# Reading a nanobody interface with a Lactococcus DUF1934 protein

The target is a DUF1934 domain-containing protein from Lactococcus, or possibly one domain of it: MIIRNRIIIDGQEEFIRETFDGEVKKLGSKIALYYKNAEEEKVLIKFDEKELSMTRYAEKPVVMRFHKEMSTHTIYEGLGRLEIVTDGFHMDEGLNHVKLKYRLSQNDIPIGEYRMRIDWKRS

The starting binder is a nanobody (VHH) of 124 residues: QVKLEESGGGSVQTGGSLRLTCAASGRTSSILNTGWFRQAPGKEREFVSGIFFFLSTSGYADSVKGRFTISRDNAKNTVDLQMNSLKPEDTAIYYCAADERPRGISRSSNYDYWGQGTQVTVSS

In silico complex, binder last:
Amino acid sequence: MIIRNRIIIDGQEEFIRETFDGEVKKLGSKIALYYKNAEEEKVLIKFDEKELSMTRYAEKPVVMRFHKEMSTHTIYEGLGRLEIVTDGFHMDEGLNHVKLKYRLSQNDIPIGEYRMRIDWKRS
Amino acid sequence: QVKLEESGGGSVQTGGSLRLTCAASGRTSSILNTGWFRQAPGKEREFVSGIFFFLSTSGYADSVKGRFTISRDNAKNTVDLQMNSLKPEDTAIYYCAADERPRGISRSSNYDYWGQGTQVTVSS
Repeated sequence: MIIRNRIIIDGQEEFIRETFDGEVKKLGSKIALYYKNAEEEKVLIKFDEKELSMTRYAEKPVVMRFHKEMSTHTIYEGLGRLEIVTDGFHMDEGLNHVKLKYRLSQNDIPIGEYRMRIDWKRS
Repeated sequence: QVKLEESGGGSVQTGGSLRLTCAASGRTSSILNTGWFRQAPGKEREFVSGIFFFLSTSGYADSVKGRFTISRDNAKNTVDLQMNSLKPEDTAIYYCAADERPRGISRSSNYDYWGQGTQVTVSS
């Protein structure tokens, strides 16, 4: 499983590519991806053609939700409430990838722009 | 306030391995990024690896990709850098840094808290 992030903060770009040993399962109409991150947290990513959720199972679970048609938010310790606007969302189950483009803000102040691509292999 | 202490430095031969640990104390719940930087004699400080805690993503300088692995232990408030296949070019003082804002991980100017550094020496 490969996760690519393009992060744009204060006009600076960072490109991050990570490879994980993950599991893929189909749960009804959704695809579920299951792996451990670099922090040794279990991560569950669930998505369909209109929304994606990422749950990090830290001591208290941290949930980020991305929706094609509406804003979402998350509460993050140390930052408080963050608004998430998803500007792009494309799932291709045949090619085993999902792509997101989103922006984060706090109290209407922009934090950054992000592009995430997840590629998986059938197990 | 956050305090950082590095450990695990030392001397190894080319091809050897070392594991560096950055221990954080104080207001550790406010940390959003942790990075490792290094500085060789006569050179500028350079990015090695970092974790963007908010997204739970890790990045690496091209010169260390595939050889170094960064990891975090939330229970211990530590961030480790596993360094494998070490080369003489990896000889430097290694610094741990922490940032309380959701900024990029690769710029040293983004980090407000720094450890004192630990020496890594790789002999041929």

The site lies mostly on the target's strands. It has a hydrophobic patch that includes M64, Y76, L79, L82, L104 and Y114, and a stretch where I7, I9 and I16 mix with the polar Q12, E14 and E18. The binder's CDR2 sets F54 and L55 against the patch, while its CDR3 forms hydrogen bonds with target Q12 and E14. Numbering is sequential along each chain and follows no antibody scheme.

All structures and outcomes here are predictions from a structural model, plausible but untested by experiment. Each step mutates the reference, meaning the best design so far, and is compared with it.

## S29T/L32E

Does S29T/L32E strengthen or weaken the complex with the target? It is predicted to do neither, so the starting design remains the reference.

In CDR1, T29 rests against target E77, which serine only grazes. E32 keeps leucine's contact with target L79 but gives up Y76. Elsewhere, the backbone of binder F53 loses its hydrogen bond to target Y76, and that of binder P102 gains one to target Y114. Gains and losses may cancel, though neither mutation can be judged alone.

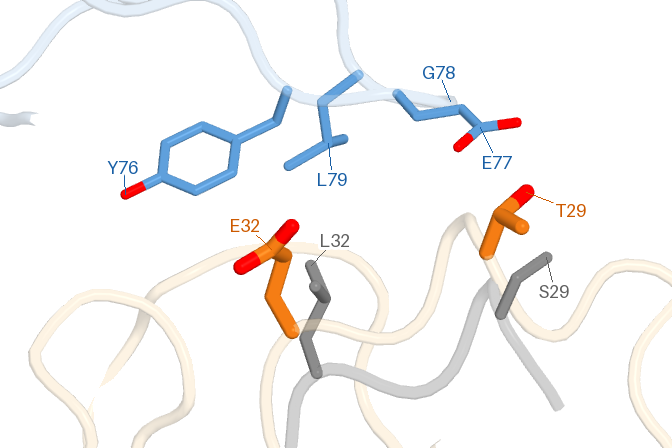
S29T/L32E beside target Y76, E77 and L79, with old side chains in gray, new ones in orange and target residues in blue. Dashes in these pictures mark polar contacts in a single prediction; the text follows the consensus of the predictions, so the two can differ.

## G104E

Does G104E make this a better or a worse binder? A far worse one, by prediction, and the mutation is dropped.

G104 in CDR3 makes only faint contact with target I9 and E14. With glutamate there, the binder cannot be placed reliably. A likely reason is that the new carboxylate would sit between a like charge and a hydrocarbon side chain, neither of which welcomes it.

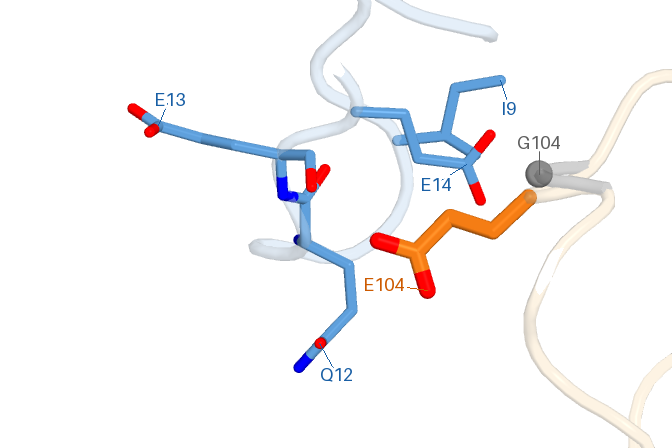
G104E laid onto the reference's pose, near target I9, Q12, E13 and E14.

## T57K

If we make T57K, do we lose affinity? Yes, predicted affinity falls steeply, and the reference keeps threonine.

T57 in CDR2 lies against target I16 and E18. Lysine might seem a natural partner for that glutamate, yet the variant has no trustworthy binding pose. Perhaps the short, branched threonine fits where a long, charged chain cannot.

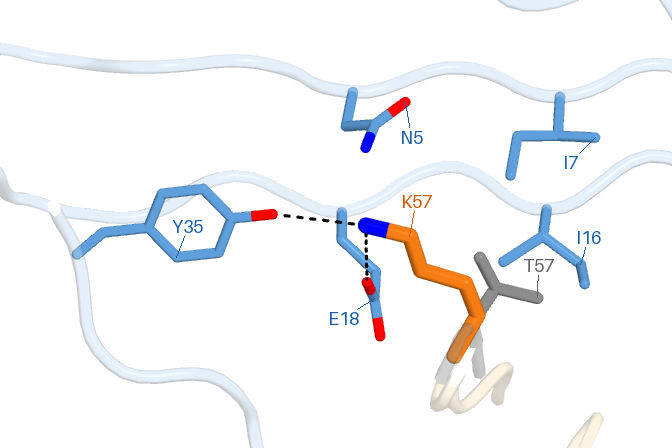
T57K with target N5, I7, I16, E18 and Y35.

## L55K/G104R

Is L55K/G104R worth making? Probably not: binding is predicted to fall sharply, and neither mutation is kept.

Binder L55 in CDR2 normally nestles against target M64 and Y114, so lysine would bring a charge into hydrophobic surroundings. Arginine at binder position 104 would bring another beside target I9, although E14 is also near. Either mutation could be responsible, and the modelled complex is too uncertain to show new contacts.

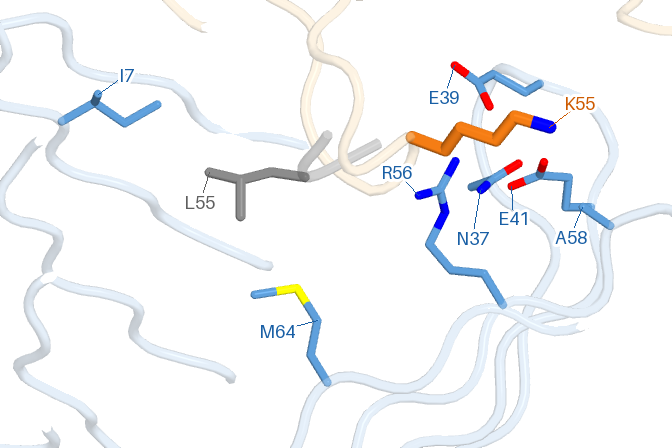
L55K laid onto the reference's pose, among target residues including I7, R56 and M64.

## G59S

Should we expect G59S to boost binding? No, expect about the same binding, so the reference stands.

Serine at this CDR2 position turns a glancing contact with target I16 into closer packing, and binder T57 gains a hydrogen bond to target E18. A small side chain appears to fit, but added contacts need not add up to a predicted benefit.

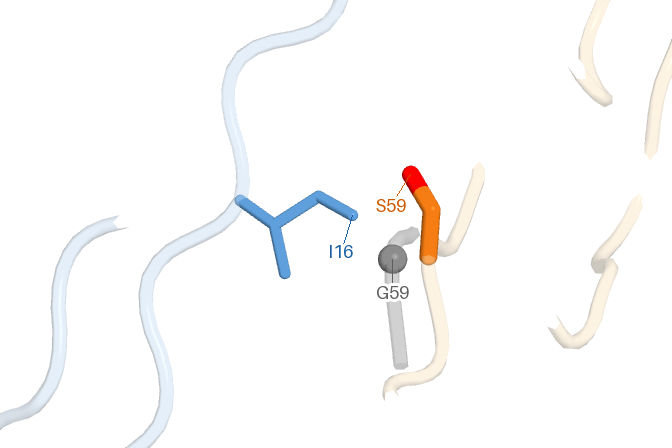
G59S next to target I16.

## T57R

Consider T57R. Does it raise, lower or preserve binding? It lowers predicted binding greatly and is discarded.

As with lysine, threonine's packing against target I16 and E18 gives way to a complex with no dependable arrangement. The shared result suggests that this spot does not accept a long cationic side chain, even with an acid close by. Whether length or charge matters more remains open.

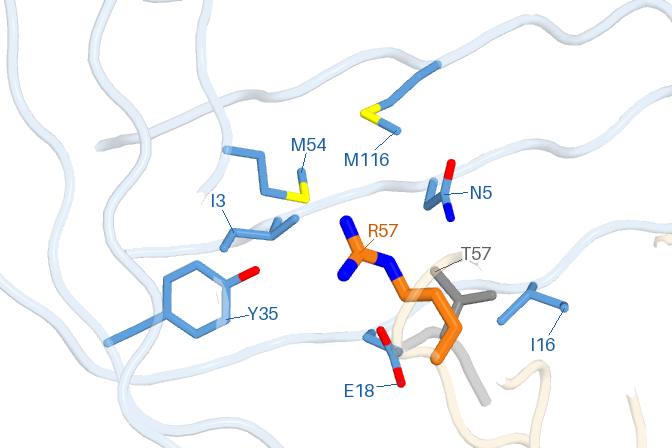
T57R among target residues including N5, I16, E18 and Y35.

## I105H

Does I105H strengthen or weaken the complex? It weakens the modelled complex, so isoleucine stays.

I105 in CDR3 uses its backbone to hydrogen-bond with target E14. Histidine leans on target I16 instead, and that bond disappears, while binder R103 picks up a contact with target I9. The new side chain may shift the loop, trading a well-placed backbone bond for less useful packing.

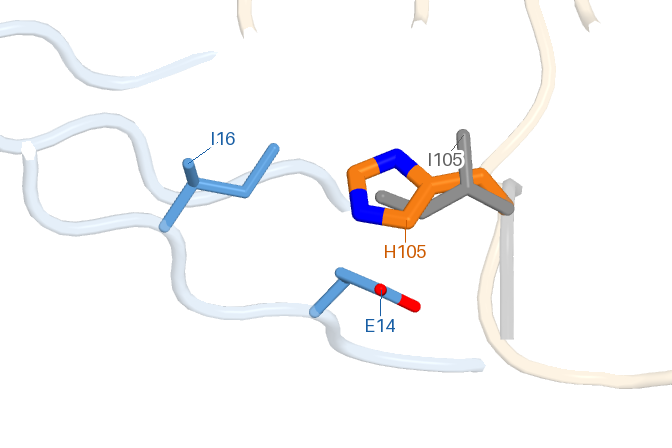
I105H with target E14 and I16.

## I105R

Would you judge the binder better or worse with I105R? It is predicted to be worse, and the reference is unchanged.

Arginine could in principle pair with target E14, the partner of isoleucine's backbone, but no convincing pose emerges to support that. Taken with histidine, the result suggests that a branched, nonpolar residue holds this part of CDR3 in place better than a polar one.

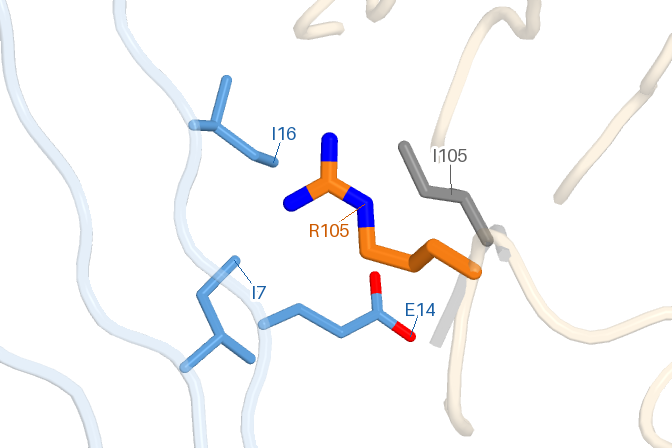
I105R with target I7, E14 and I16.

## S56G

If we make S56G, do we lose affinity? No, predicted affinity rises, and this variant becomes the reference.

Binder S56 in CDR2 hydrogen-bonds to target N37 and presses against target R56. Glycine merely brushes those residues and target E39, so the contacts do not explain the gain. One possibility is that glycine's backbone freedom relieves strain next to binder F54 and L55.

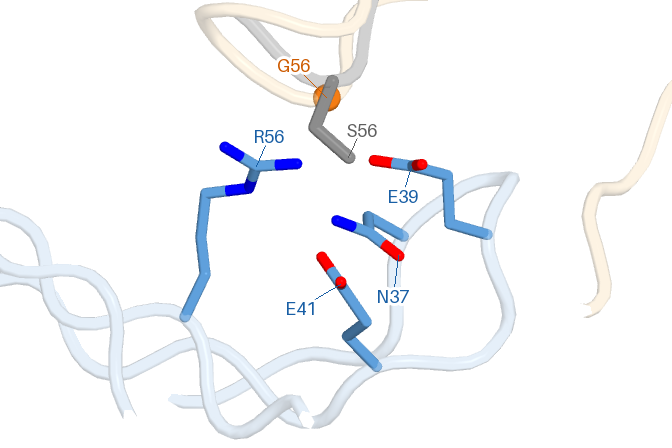
S56G near target N37, E39, E41 and R56.

## G104V

What about G104V: is it worth making? Probably, yes. A large gain in binding is predicted, and G104V joins S56G in the reference.

Where glycine hardly reaches the target, valine packs against target Q12 and E14. Binder F52 and I105 also come to rest on E14. Polar side chains have hydrocarbon stems, and valine probably covers these without the repulsion that glutamate would bring. The earlier loss with G104E thus looks more like a problem of charge than of space.

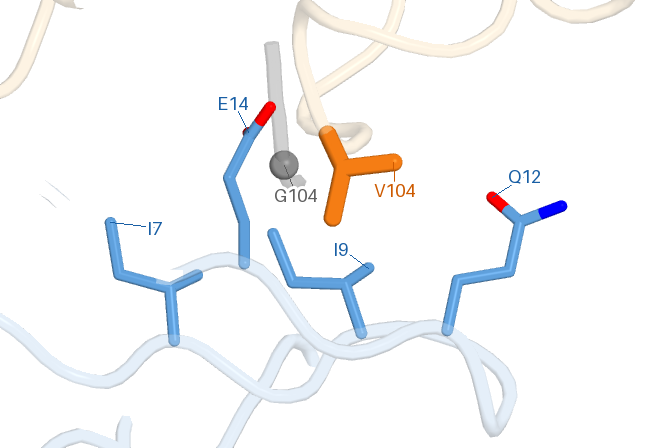
G104V with target I7, I9, Q12 and E14.

## S58A

Should we expect S58A to boost binding? No, expect a decline, so serine is retained.

The backbone at this CDR2 position bonds to target E18 with either residue. The differences lie elsewhere in the loop: binder F52 exchanges target E14 and I16 for I9 and Y114, and binder F53 gains packing with target Y76 but loses a backbone hydrogen bond to target R56. The serine hydroxyl may help set the shape of CDR2.

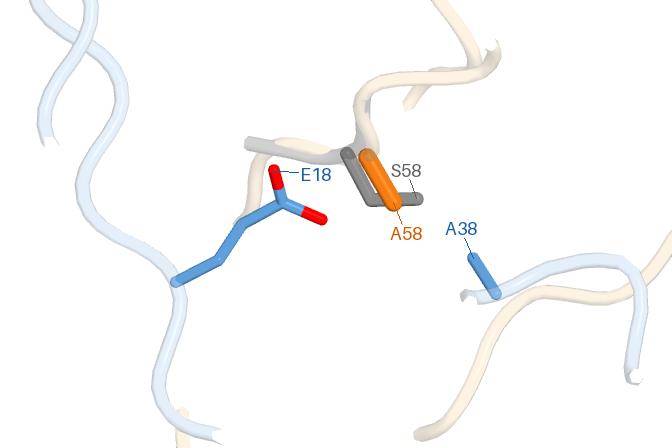
S58A beside target E18 and A38.

## L32F/S58G

Consider L32F/S58G. Does it raise, lower or preserve binding? It lowers computed binding severely, and both mutations are left behind.

F32 in CDR1 touches target Y76 and L79 as leucine does, and G58 keeps the backbone bond to target E18. However, binder F54 and P102 lose contact with target L79, and binder F53 loses its backbone bond to Y76, though binder L55 gains target I7. The larger ring may displace its neighbours, or losing serine may unsettle CDR2, as S58A suggests. This step cannot separate the two.

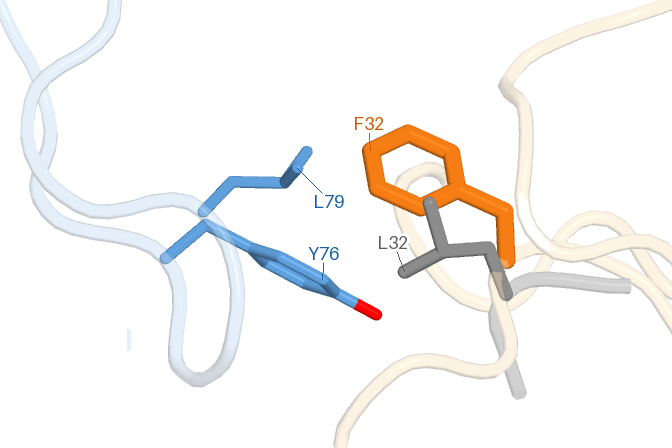
L32F against target Y76 and L79.

## V104L

Does V104L strengthen or weaken the complex? It does neither in the prediction, so the reference keeps valine.

Leucine retains target Q12 and E14 and extends to I7, I9 and E13. Meanwhile, binder F52 and I105 stop packing against E14, and binder R107 against Q12. The longer reach seems to come at the neighbours' expense, leaving both aliphatic residues about equally suitable.

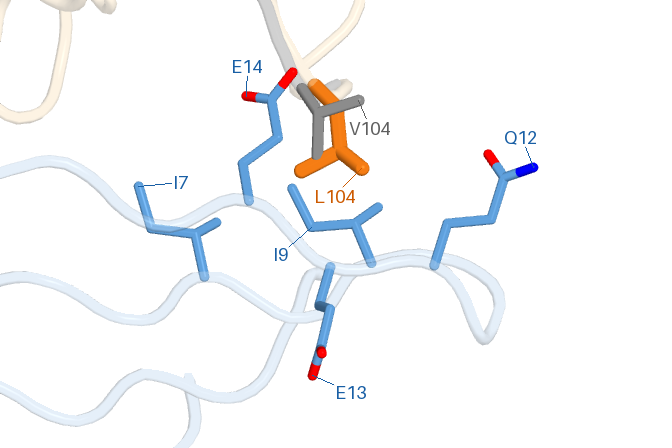
V104L with target I7, I9, Q12, E13 and E14.

## S106Y

Does S106Y give a better or a worse binder? A much worse one is predicted, and the mutation is set aside.

S106 in CDR3 hydrogen-bonds to target E14 through both backbone and side chain. Tyrosine loses these bonds, lying against E14 and bonding to the backbone of target E13 instead. Its hydroxyl probably sits too far from the main chain to reproduce serine's close grip on the carboxylate.

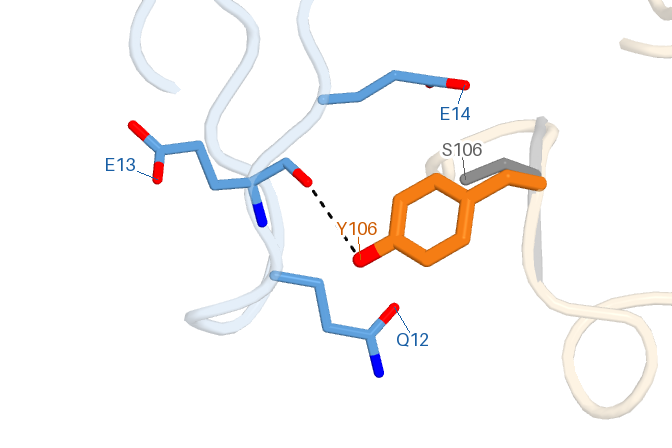
S106Y with target Q12, E13 and E14.

## F52M/P102L

If we make F52M/P102L, do we lose affinity? No, a gain is predicted, and both mutations enter the reference.

In CDR2, M52 keeps phenylalanine's contact with target I7 but not those with E14 and I16. In CDR3, L102 meets target L79 and I111 just as proline does. Binder L55 gains packing with target M64, while binder F54 and I105 lose packing with target L79 and E14, respectively. More flexible hydrophobic side chains may fit better, but the contacts give no clear explanation, and neither mutation can be credited alone.

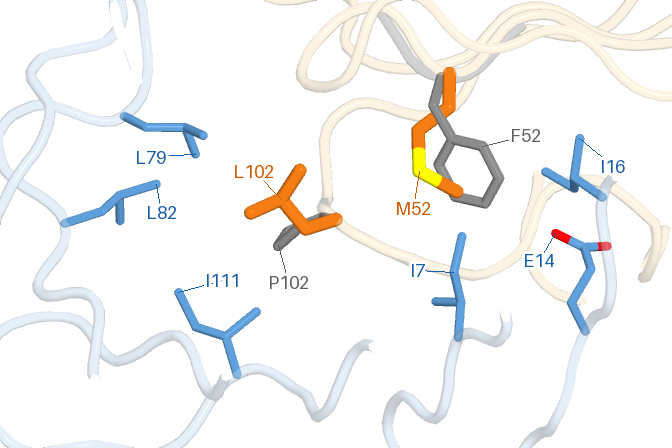
F52M/P102L with target I7, E14, I16, L79, L82 and I111.

## The design with F52M/S56G/P102L/G104V

The best design overall has a confidently modelled interface and is predicted to bind far better than the starting nanobody. Its sequence is: QVKLEESGGGSVQTGGSLRLTCAASGRTSSILNTGWFRQAPGKEREFVSGIMFFLGTSGYADSVKGRFTISRDNAKNTVDLQMNSLKPEDTAIYYCAADERLRVISRSSNYDYWGQGTQVTVSS

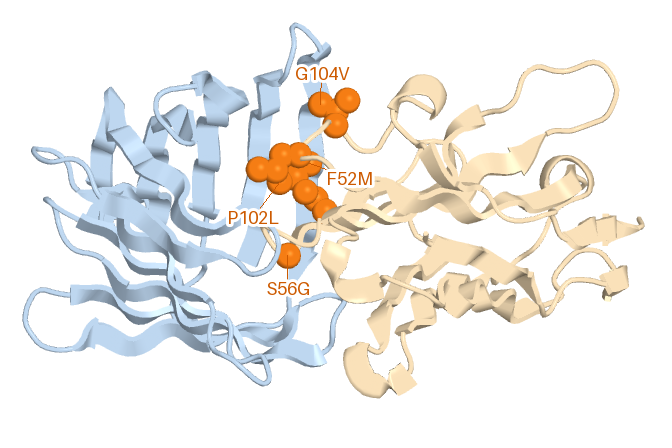
The whole final complex, with the target in pale blue, the binder in pale orange and the side chains changed by F52M/S56G/P102L/G104V as orange spheres.

## What this target wants from a binder

The predictions favor a hydrophobic centre built on CDR2. Binder F54 lies against target M64, T74, Y76, L82 and L104, and binder L55 against M64 and Y114, while the backbones of F53 and F54 bond to target R56. Around them, nonpolar binder residues L32, M52 and L102 cover target Y76, L79, I7 and I111. The binder's framework residue R72 adds a salt bridge to target E39. The roles of F53, F54 and R72 rest on modelled contacts alone, since no step changes them.

Along the target's acidic stretch, the predictions favor uncharged side chains and short-range hydrogen bonds. In the binder, that means T57 and S58 beside target E18, and I105 and S106 beside target E14. Valine at binder position 104 gives the largest predicted gain, with leucine comparable, and glycine is preferred to serine at position 56.

The predictions argue against lysine or arginine at binder position 57, glutamate at 104, histidine or arginine at 105, alanine at 58 and tyrosine at 106, as well as the pairs L55K/G104R and L32F/S58G. Although the site is rich in glutamates, no step that adds a positive charge improves predicted binding. The favored approach is to pack against their stems and offer their carboxylates backbone and serine hydrogen bonds.